# Mutations of a minibinder against a mycobacterial exported alanine and valine rich protein

Target, exported alanine and valine rich protein from Mycobacterium: MDNGTFIADVTVSSVAPCDPPPGFGYTREGTYKGFPGSTVDRADVTIRAIRVPNPYILATVFSFNGVTPNADAYKPRASDAPDALDNVLVNAPNGAIVRGGVYWDAYRDPVSNVVLLDKKTGYHLAQWNL

Starting binder, a 90-residue minibinder: QYYNPNVLHASPGETIRFIFMNTPYGPVVAAYRSDGDPFIGRVILLSKDPDKLSDKEREEIRDAVRKAAGPNFTDEQFRKFEKSAAKSLN

Predicted complex (target, then binder):
Amino acid sequence: MDNGTFIADVTVSSVAPCDPPPGFGYTREGTYKGFPGSTVDRADVTIRAIRVPNPYILATVFSFNGVTPNADAYKPRASDAPDALDNVLVNAPNGAIVRGGVYWDAYRDPVSNVVLLDKKTGYHLAQWNL
Amino acid sequence: QYYNPNVLHASPGETIRFIFMNTPYGPVVAAYRSDGDPFIGRVILLSKDPDKLSDKEREEIRDAVRKAAGPNFTDEQFRKFEKSAAKSLN
């Protein structure tokens, strides 16, 4: 039996600036250092975990990078946001449809594309153009 | 290059299905929009250059993708997927 077959649906609905979520920054008073033009950007993501041993495996497989028009790439930043996609996936039941946010410190340009990568290899799997 | 032309692109709110599978020739990801118009797909080899596959290796990977996609694909839908995934596998 081939134990490596996983099936998931992924939807990116939007990207927009937002307030920094809890636990996002490096300081105890806030998550932002006042860089000019910086934002926290959030992608609204839905995942349907069709065939996986458990939905949290998808957090170990996928990286949702925010890419700017100038081809800067931001990796997702972990936080205590209750809707953070990885946090939602931790307790999701098998076959779940989960909706969550992916958050970036967009310290340069705002995100214009979401690029999905295989986390282990870094290979690009798909992109959403926003 | 600015955006990757070798992967599937989607608009906001569009859904992509991903099938991750192991094959005798390495791990593979099939990605496709089955609810879009037109039906579009890609096959991504995570560890091997697609230009270095033999015809037999290509056929075996194609069969693995077909099997993993299961009864949700008719033969006609799979042929459309193969056509859109040209050069990456077929």

All structures and effects on binding described here were computed, not measured by experiment.

## The binder's first strand and the loop before it

Trial 1 combined L8H and F18V. Binder Leu8 made a backbone hydrogen bond with target Gln127, while Phe18 packed against target Val10, Phe62, Leu116, Leu125, Ala126 and Trp128. The pair made for a worse predicted binder. His8 had no stable contact, and Val18 kept its backbone bond to target Ala8 but packed only against Phe62. Valine was probably too small for this hydrophobic patch, although either mutation could have contributed.

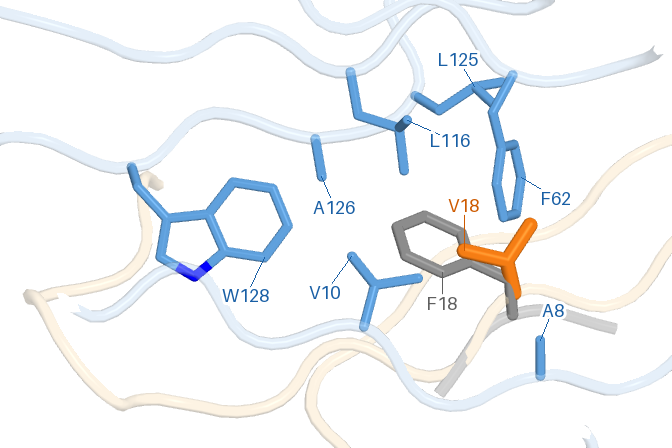
F18V beside target Phe62, Leu116 and Trp128, with the old side chain in gray, the new one in orange and target residues in blue. In every panel, a dashed line is a polar contact in that particular model; a bond that most other predictions lack is treated as absent in the text.

Trial 2 introduced L8G and I16L. Leu8 bonded to the target's Gln127 backbone, and Ile16 paired with target Val10 and rested on Trp128. Predicted binding declined. Both new residues kept these contacts, leaving the result unexplained, though glycine may have made the loop too flexible.

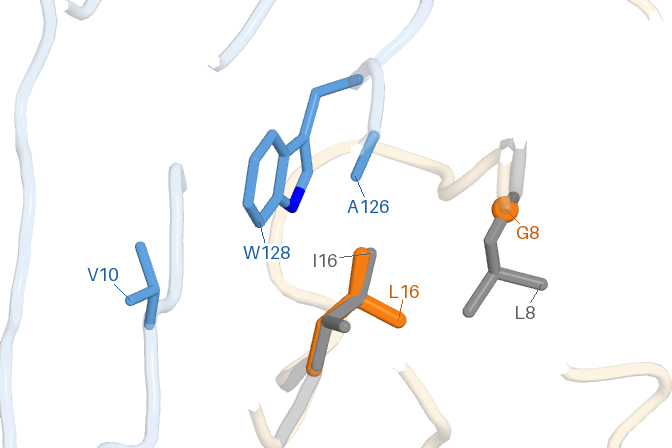
I16L and L8G near target Val10, Ala126 and Trp128.

Trial 3 tested E14I with I16V. The Glu14 backbone bonded to target Trp128, against which Ile16 also packed. The variant was predicted to perform on par with the parent, which was retained. The contacts were unchanged, suggesting that position 14 contributed mainly its backbone and that a smaller β-branched residue could serve at 16.

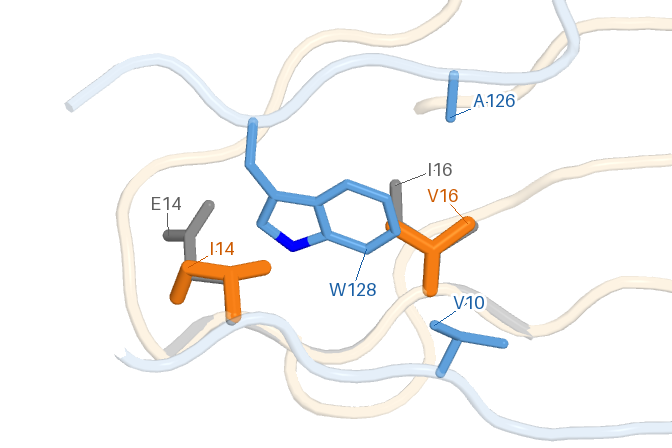
I16V and E14I near target Val10, Ala126 and Trp128.

## The interface edges and the hydrophobic patch

Trial 4 paired Y3Q with N22K, at binder residues that only grazed target Gln127 and Gly4, respectively. With both mutations, the complex was expected to be about as stable as before, and neither was kept. Gln3 still brushed Gln127, and Lys22 brushed target Asn3 and Thr5. Such peripheral side chains probably mattered little.

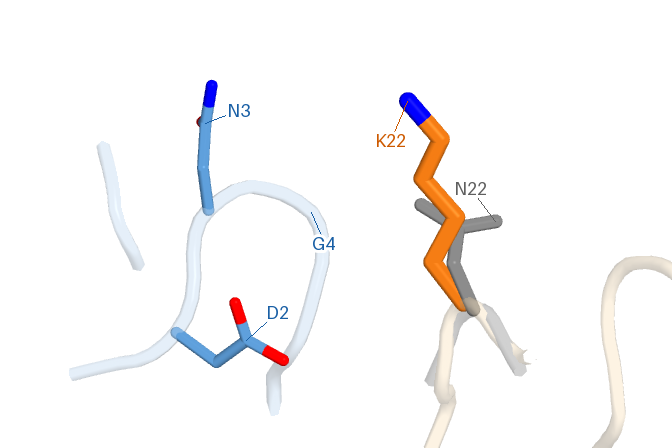
N22K beside target Asp2, Asn3 and Gly4.

Trial 5 combined I19M, I44E and L45F. Ile19 packed against target Ile7; on the binder's third strand, Ile44 lay against target Leu125 and Leu45 skimmed Tyr123. The result was a poorer predicted binder. Met19 still met Ile7, but Glu44 touched Tyr123 in place of Leu125, and Phe45 made no lasting contact. Exchanging a nonpolar partner of Leu125 for a charged residue was one plausible cost.

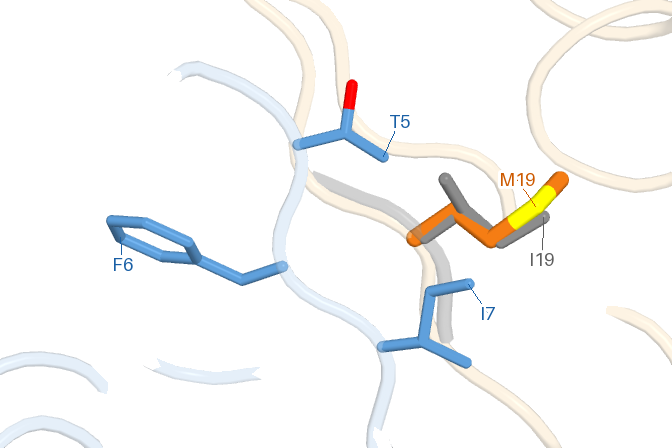
I19M beside target Thr5, Phe6 and Ile7.

Trial 6 introduced P12F and F18Y. Pro12 touched the target's terminal Leu130, and Phe18 filled the hydrophobic patch. The computed outcome was a decline in binding. Phe12 reached widely, including to target Val12, Val15 and Trp128. Tyr18 hydrogen-bonded to target Asp118 but lost Val10, Leu116, Ala126 and Trp128, while binder Phe20 lost target Val61 and Phe62. The hydroxyl may have drawn the ring away from its nonpolar partners.

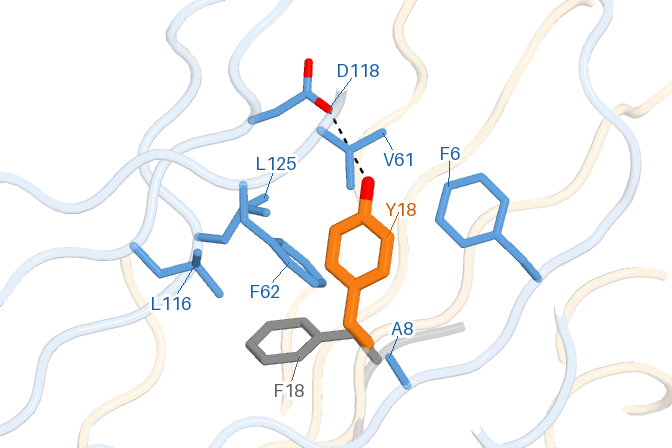
F18Y among target Phe6, Phe62, Asp118 and Leu125.

Trial 7 tested A10L, E14D and I44L. Ala10 paired with the backbone of target Gln127 and Asn129 and touched Trp128, Glu14 bonded to Trp128, and Ile44 contacted target Leu125. The variant performed worse than the parent in the prediction. All those contacts survived, but binder Asn4 lost its bond to Gln127, and Phe18 and Phe20 lost target Phe62 and Val61, respectively. The binder may have shifted slightly, with no clear single cause.

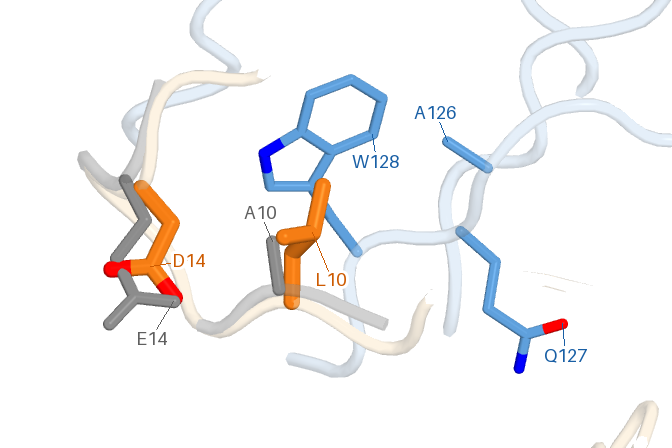
A10L and E14D beside target Ala126, Gln127 and Trp128.

## The binder's N-terminal segment

Trial 8 paired P12L with K48R. Pro12 packed only against target Leu130, and Lys48 had no persistent contact. The complex was predicted to be more stable, and this variant became the parent. Leu12 added target Val12, Ser13 and Ser14, and binder Tyr2 gained target Asn113, while Arg48 remained without a stable partner. The wider packing might have helped, but the two mutations were not tested separately.

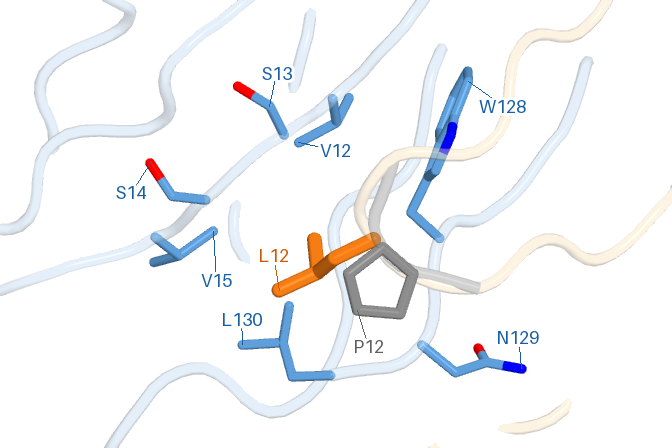
P12L near target Val12, Ser13, Ser14 and Leu130.

Trial 9 combined V7S and L12P. Val7 lay along target His124, Leu125 and Ala126, and Leu12 spanned target Val12 to Ser14 and Leu130. Together they gave a weaker predicted binder. Ser7 retained only His124, Pro12 only Leu130, and binder Tyr2 lost target Ala71 and Val115. Small, polar serine probably covered the target strand poorly, though its effect could not be separated from the reversion.

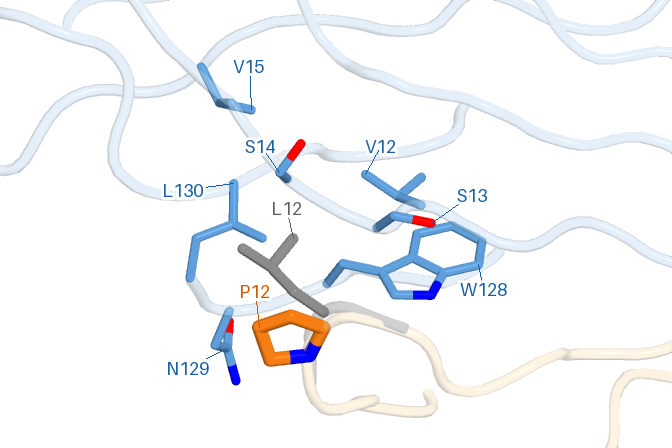
L12P near target Val12, Ser13, Ser14 and Leu130.

Trial 10 introduced N4L and F20L. Asn4 hydrogen-bonded to target His124 and Gln127, and Phe20 packed against target Phe6, Val61, Phe62 and Leu125. Modelled binding fell. Leu4 traded the His124 bond for packing on target Val115, His124 and Gln127, and Leu20 no longer reached Leu125. Binder Tyr2 also lost target Asn113 and Val115. The lost polar anchor, the smaller side chain at 20, or both may have been responsible.

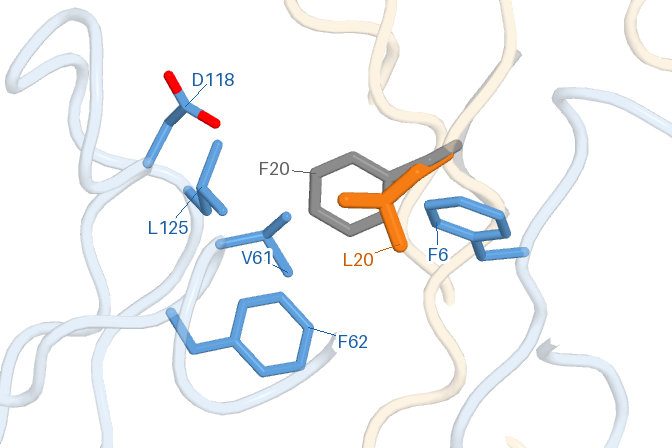
F20L among target Phe6, Val61, Phe62 and Leu125.

Trial 11 tested Y2I, A10L and L12K. Tyr2 packed against target Val67, Ala71, Asn113, Val115, His124 and Gln127 and hydrogen-bonded to His124; Ala10 touched target Trp128, and Leu12 lay between the Val12 region and Leu130. The variant was predicted to underperform the parent. Ile2 kept only a backbone bond to Gln127, Lys12 touched only Leu130, and Leu10 added nothing. Removing the broad tyrosine ring was a likely contributor.

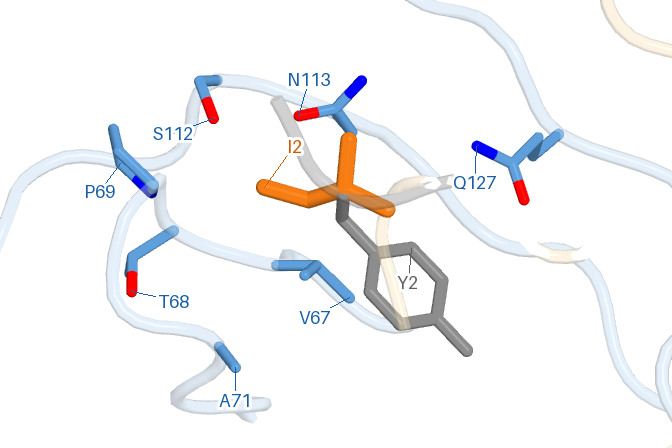
Y2I near target Val67, Ala71, Asn113 and Gln127.

## The binder's sheet

Trial 12 combined R17W, F18V and I19E on the first strand. Arg17 formed a salt bridge with target Asp9, Phe18 occupied the hydrophobic patch, and Ile19 packed against target Ile7. The mutated complex was expected to be far less stable. Trp17 still touched target Ile7 and Ile50 but could not form the salt bridge, Val18 packed only against Phe62, and Glu19 placed a charge against Ile7. These costs probably accumulated.

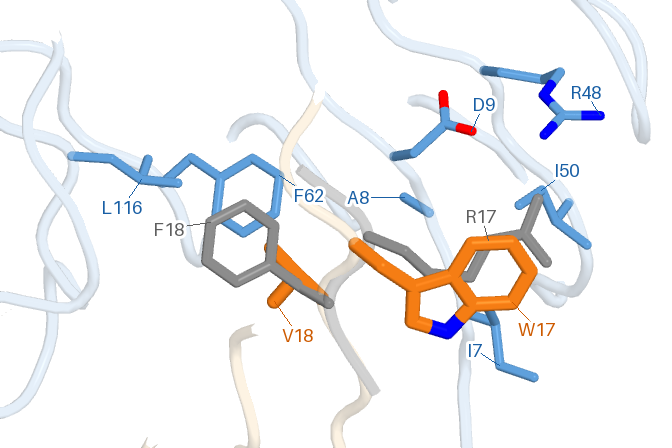
F18V and R17W near target Ile7, Asp9, Ile50 and Phe62.

Trial 13 paired S11E with R17P. Ser11 lightly touched target Trp128 and Asn129, whereas Arg17 engaged target Ile7, Asp9 and Ile50. The pair made for a worse binder in the model. Glu11 remained marginal, and Pro17 only grazed target Ala8 and Asp9. Loss of the salt bridge and packing was the likelier cause, and proline, lacking an amide hydrogen, generally suits β-strands poorly.

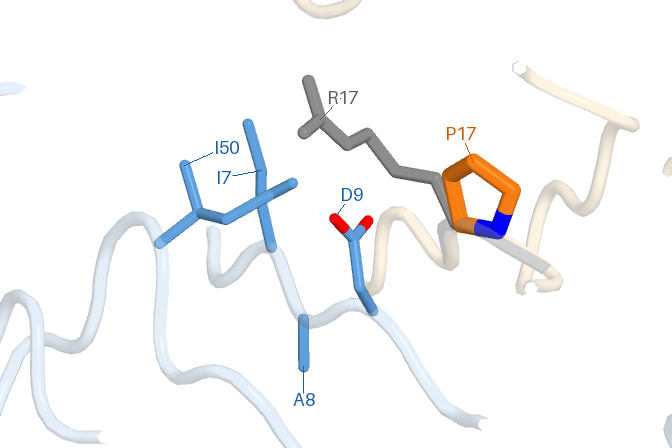
R17P beside target Ile7, Ala8, Asp9 and Ile50.

Trial 14 introduced S34R and L46V. Loop residue Ser34 sat at the fringe of target Asp9, and Leu46 packed against target Tyr123. Predicted binding weakened. Yet Arg34 formed a salt bridge with Asp9, and Val46 added packing on target Thr121 and a backbone bond to Tyr123. Apart from a lost bond between binder Gln1 and target Asn113, the contacts offered no explanation.

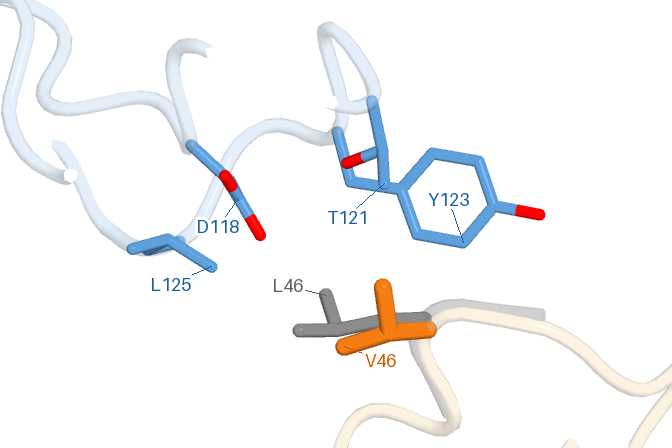
L46V near target Asp118, Thr121, Tyr123 and Leu125.

Trial 15 tested F18L with L46A, replacing the ring in the hydrophobic patch and the leucine against target Tyr123. This variant was predicted to perform far worse than the parent. Leu18 packed only against target Phe62, as valine had, while Ala46 still touched Tyr123 and bonded to it through the backbone. Shrinking both side chains probably left the interface underfilled.

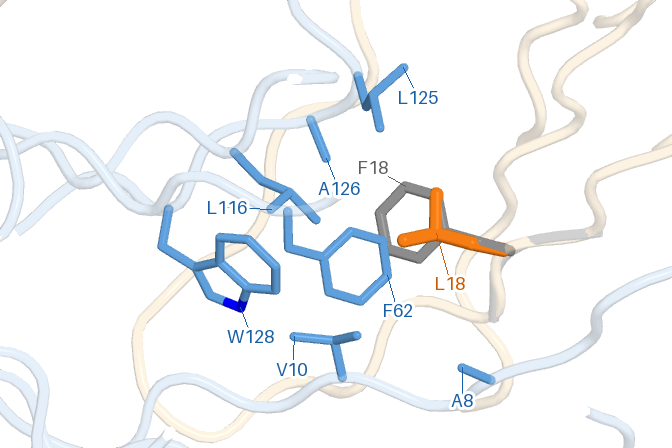
F18L among target Val10, Phe62, Leu116 and Trp128.

Trial 16 combined A10V and F20N. Ala10 rested on target Trp128, and Phe20 on target Phe6, Val61, Phe62 and Leu125. With these mutations, the computed complex was less stable. Val10 in the binder preserved the alanine's contacts, but Asn20 retained only Phe6. A short polar amide was probably a poor match for this nonpolar surface.

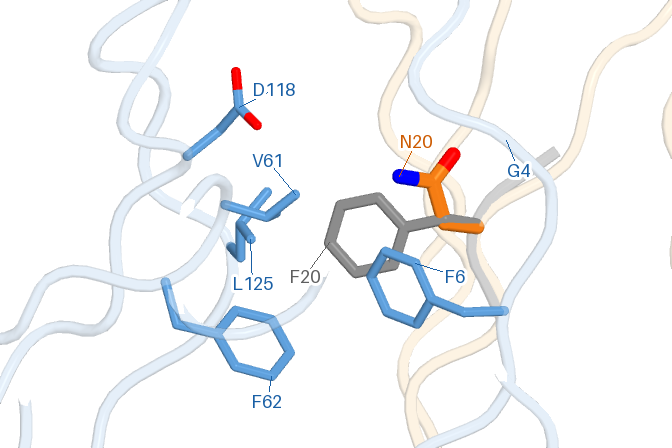
F20N near target Phe6, Val61, Phe62 and Leu125.

## The loop along the target's C-terminal strand and the surrounding surface

Trial 17 introduced L8N, A10Y and L12W. Leu8 and Ala10 paired with the target backbone at Gln127 and Asn129, and Leu12 touched target Val12 to Ser14 and Leu130. They yielded a poorer predicted binder. The pairing held, Tyr10 added target Ala126, and Trp12 spread as far as target Asn113 and Val114. Binder Tyr2, however, lost target Val67 and Ala71, so the bulky rings may have displaced the N-terminal segment.

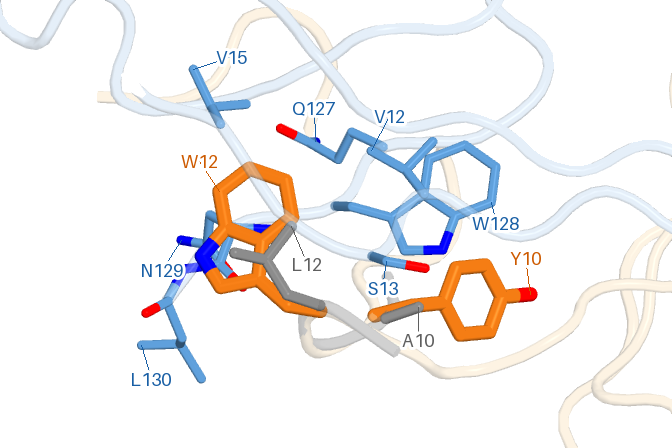
L12W and A10Y near target Val12, Val15, Trp128 and Leu130.

Trial 18 paired V7I with L46D. Val7 packed along target His124 to Ala126, and Leu46 against target Tyr123. The predicted outcome was a large decline in binding. Ile7 in the binder kept its partners and added target Gln127, and Asp46 still contacted Tyr123. The contacts did not account for the drop, but a carboxylate may have been costly to bury near target Asp118.

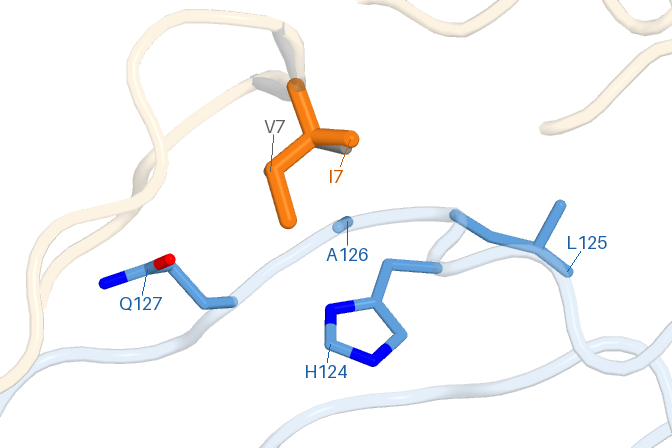
V7I beside target His124, Leu125, Ala126 and Gln127.

Trial 19 combined L8A, L12P and E76L. Leu8 bonded to target Gln127 through its backbone, Leu12 contacted target Val12 to Ser14 and Leu130, and Glu76 had no stable contact. The variant was predicted to outperform the parent and replaced it. Ala8 kept the backbone bond, Pro12 touched only Leu130, and Leu76 made no lasting contact. Elsewhere, binder Asn4, Leu45 and Phe81 gained packing on target His124, Leu125 and Tyr123, respectively, while Phe18 lost Trp128 and Phe20 lost Leu125. An indirect rearrangement seemed likely, and leucine at 12 was evidently dispensable.

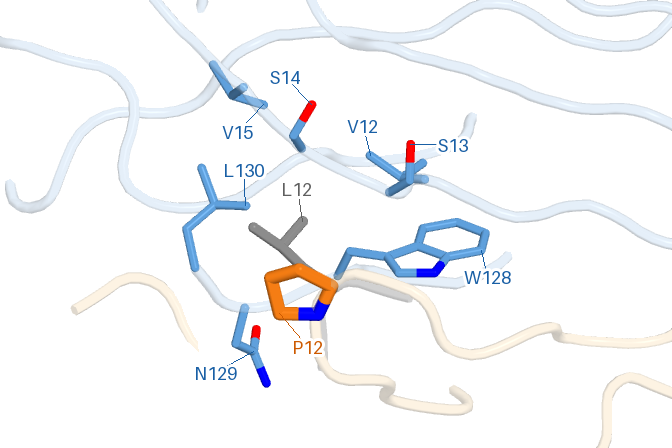
L12P beside target Val12, Ser13, Ser14 and Leu130.

## The complete interface

The best design came from trial 19 and differed from the start by L8A, K48R and E76L: QYYNPNVAHASPGETIRFIFMNTPYGPVVAAYRSDGDPFIGRVILLSRDPDKLSDKEREEIRDAVRKAAGPNFTDLQFRKFEKSAAKSLN

It was predicted to bind far better than the starting design, with a confidently modelled interface. Its C-terminal tail also lay on the target: binder Glu82, Ser84 and Lys87 made backbone bonds with target His124, Gly122 and Ala71, respectively, and Leu89 packed against target Tyr74, Tyr107 and Arg108. No trial mutated these positions.

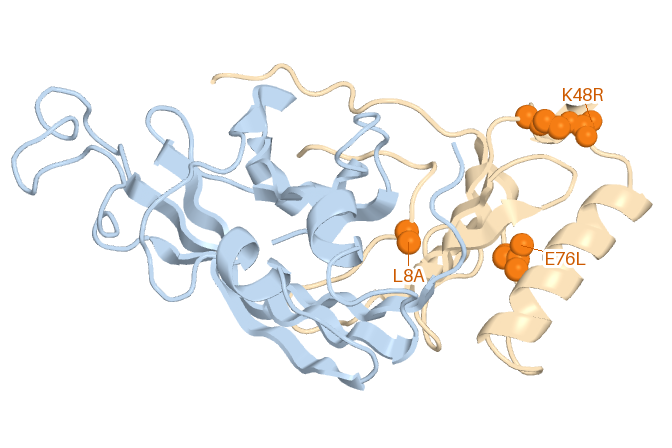
The whole final complex, with the target in pale blue, the binder in pale orange and side chains that differ from the start as orange spheres.

The predictions favored a binder that paired its backbone with two target segments: positions 8 and 10 with Gln127 and Asn129, and positions 13, 16, 18 and 20 with the stretch from Val12 to Phe6. Phenylalanines at 18 and 20 covered the hydrophobic surface around target Phe6, Val10, Phe62 and Leu116, and every variant replacing either fared worse. Also favored were tyrosine at 2 against target Val67 and Val115, asparagine at 4 for His124, valine at 7 along Leu125, alanine at 10 beside Trp128, and arginine at 17 opposite Asp9. Nonpolar residues suited positions 16, 19 and 44, and leucine suited 46. Positions 3, 14 and 22 tolerated the substitutions tried.

The predictions argued against smaller or more polar residues at 18, 20 and 46, proline in the first strand, and added bulk at 10 or aromatic rings at 12, even where these added contacts. Because every trial combined mutations, these preferences remained inferences about individual positions.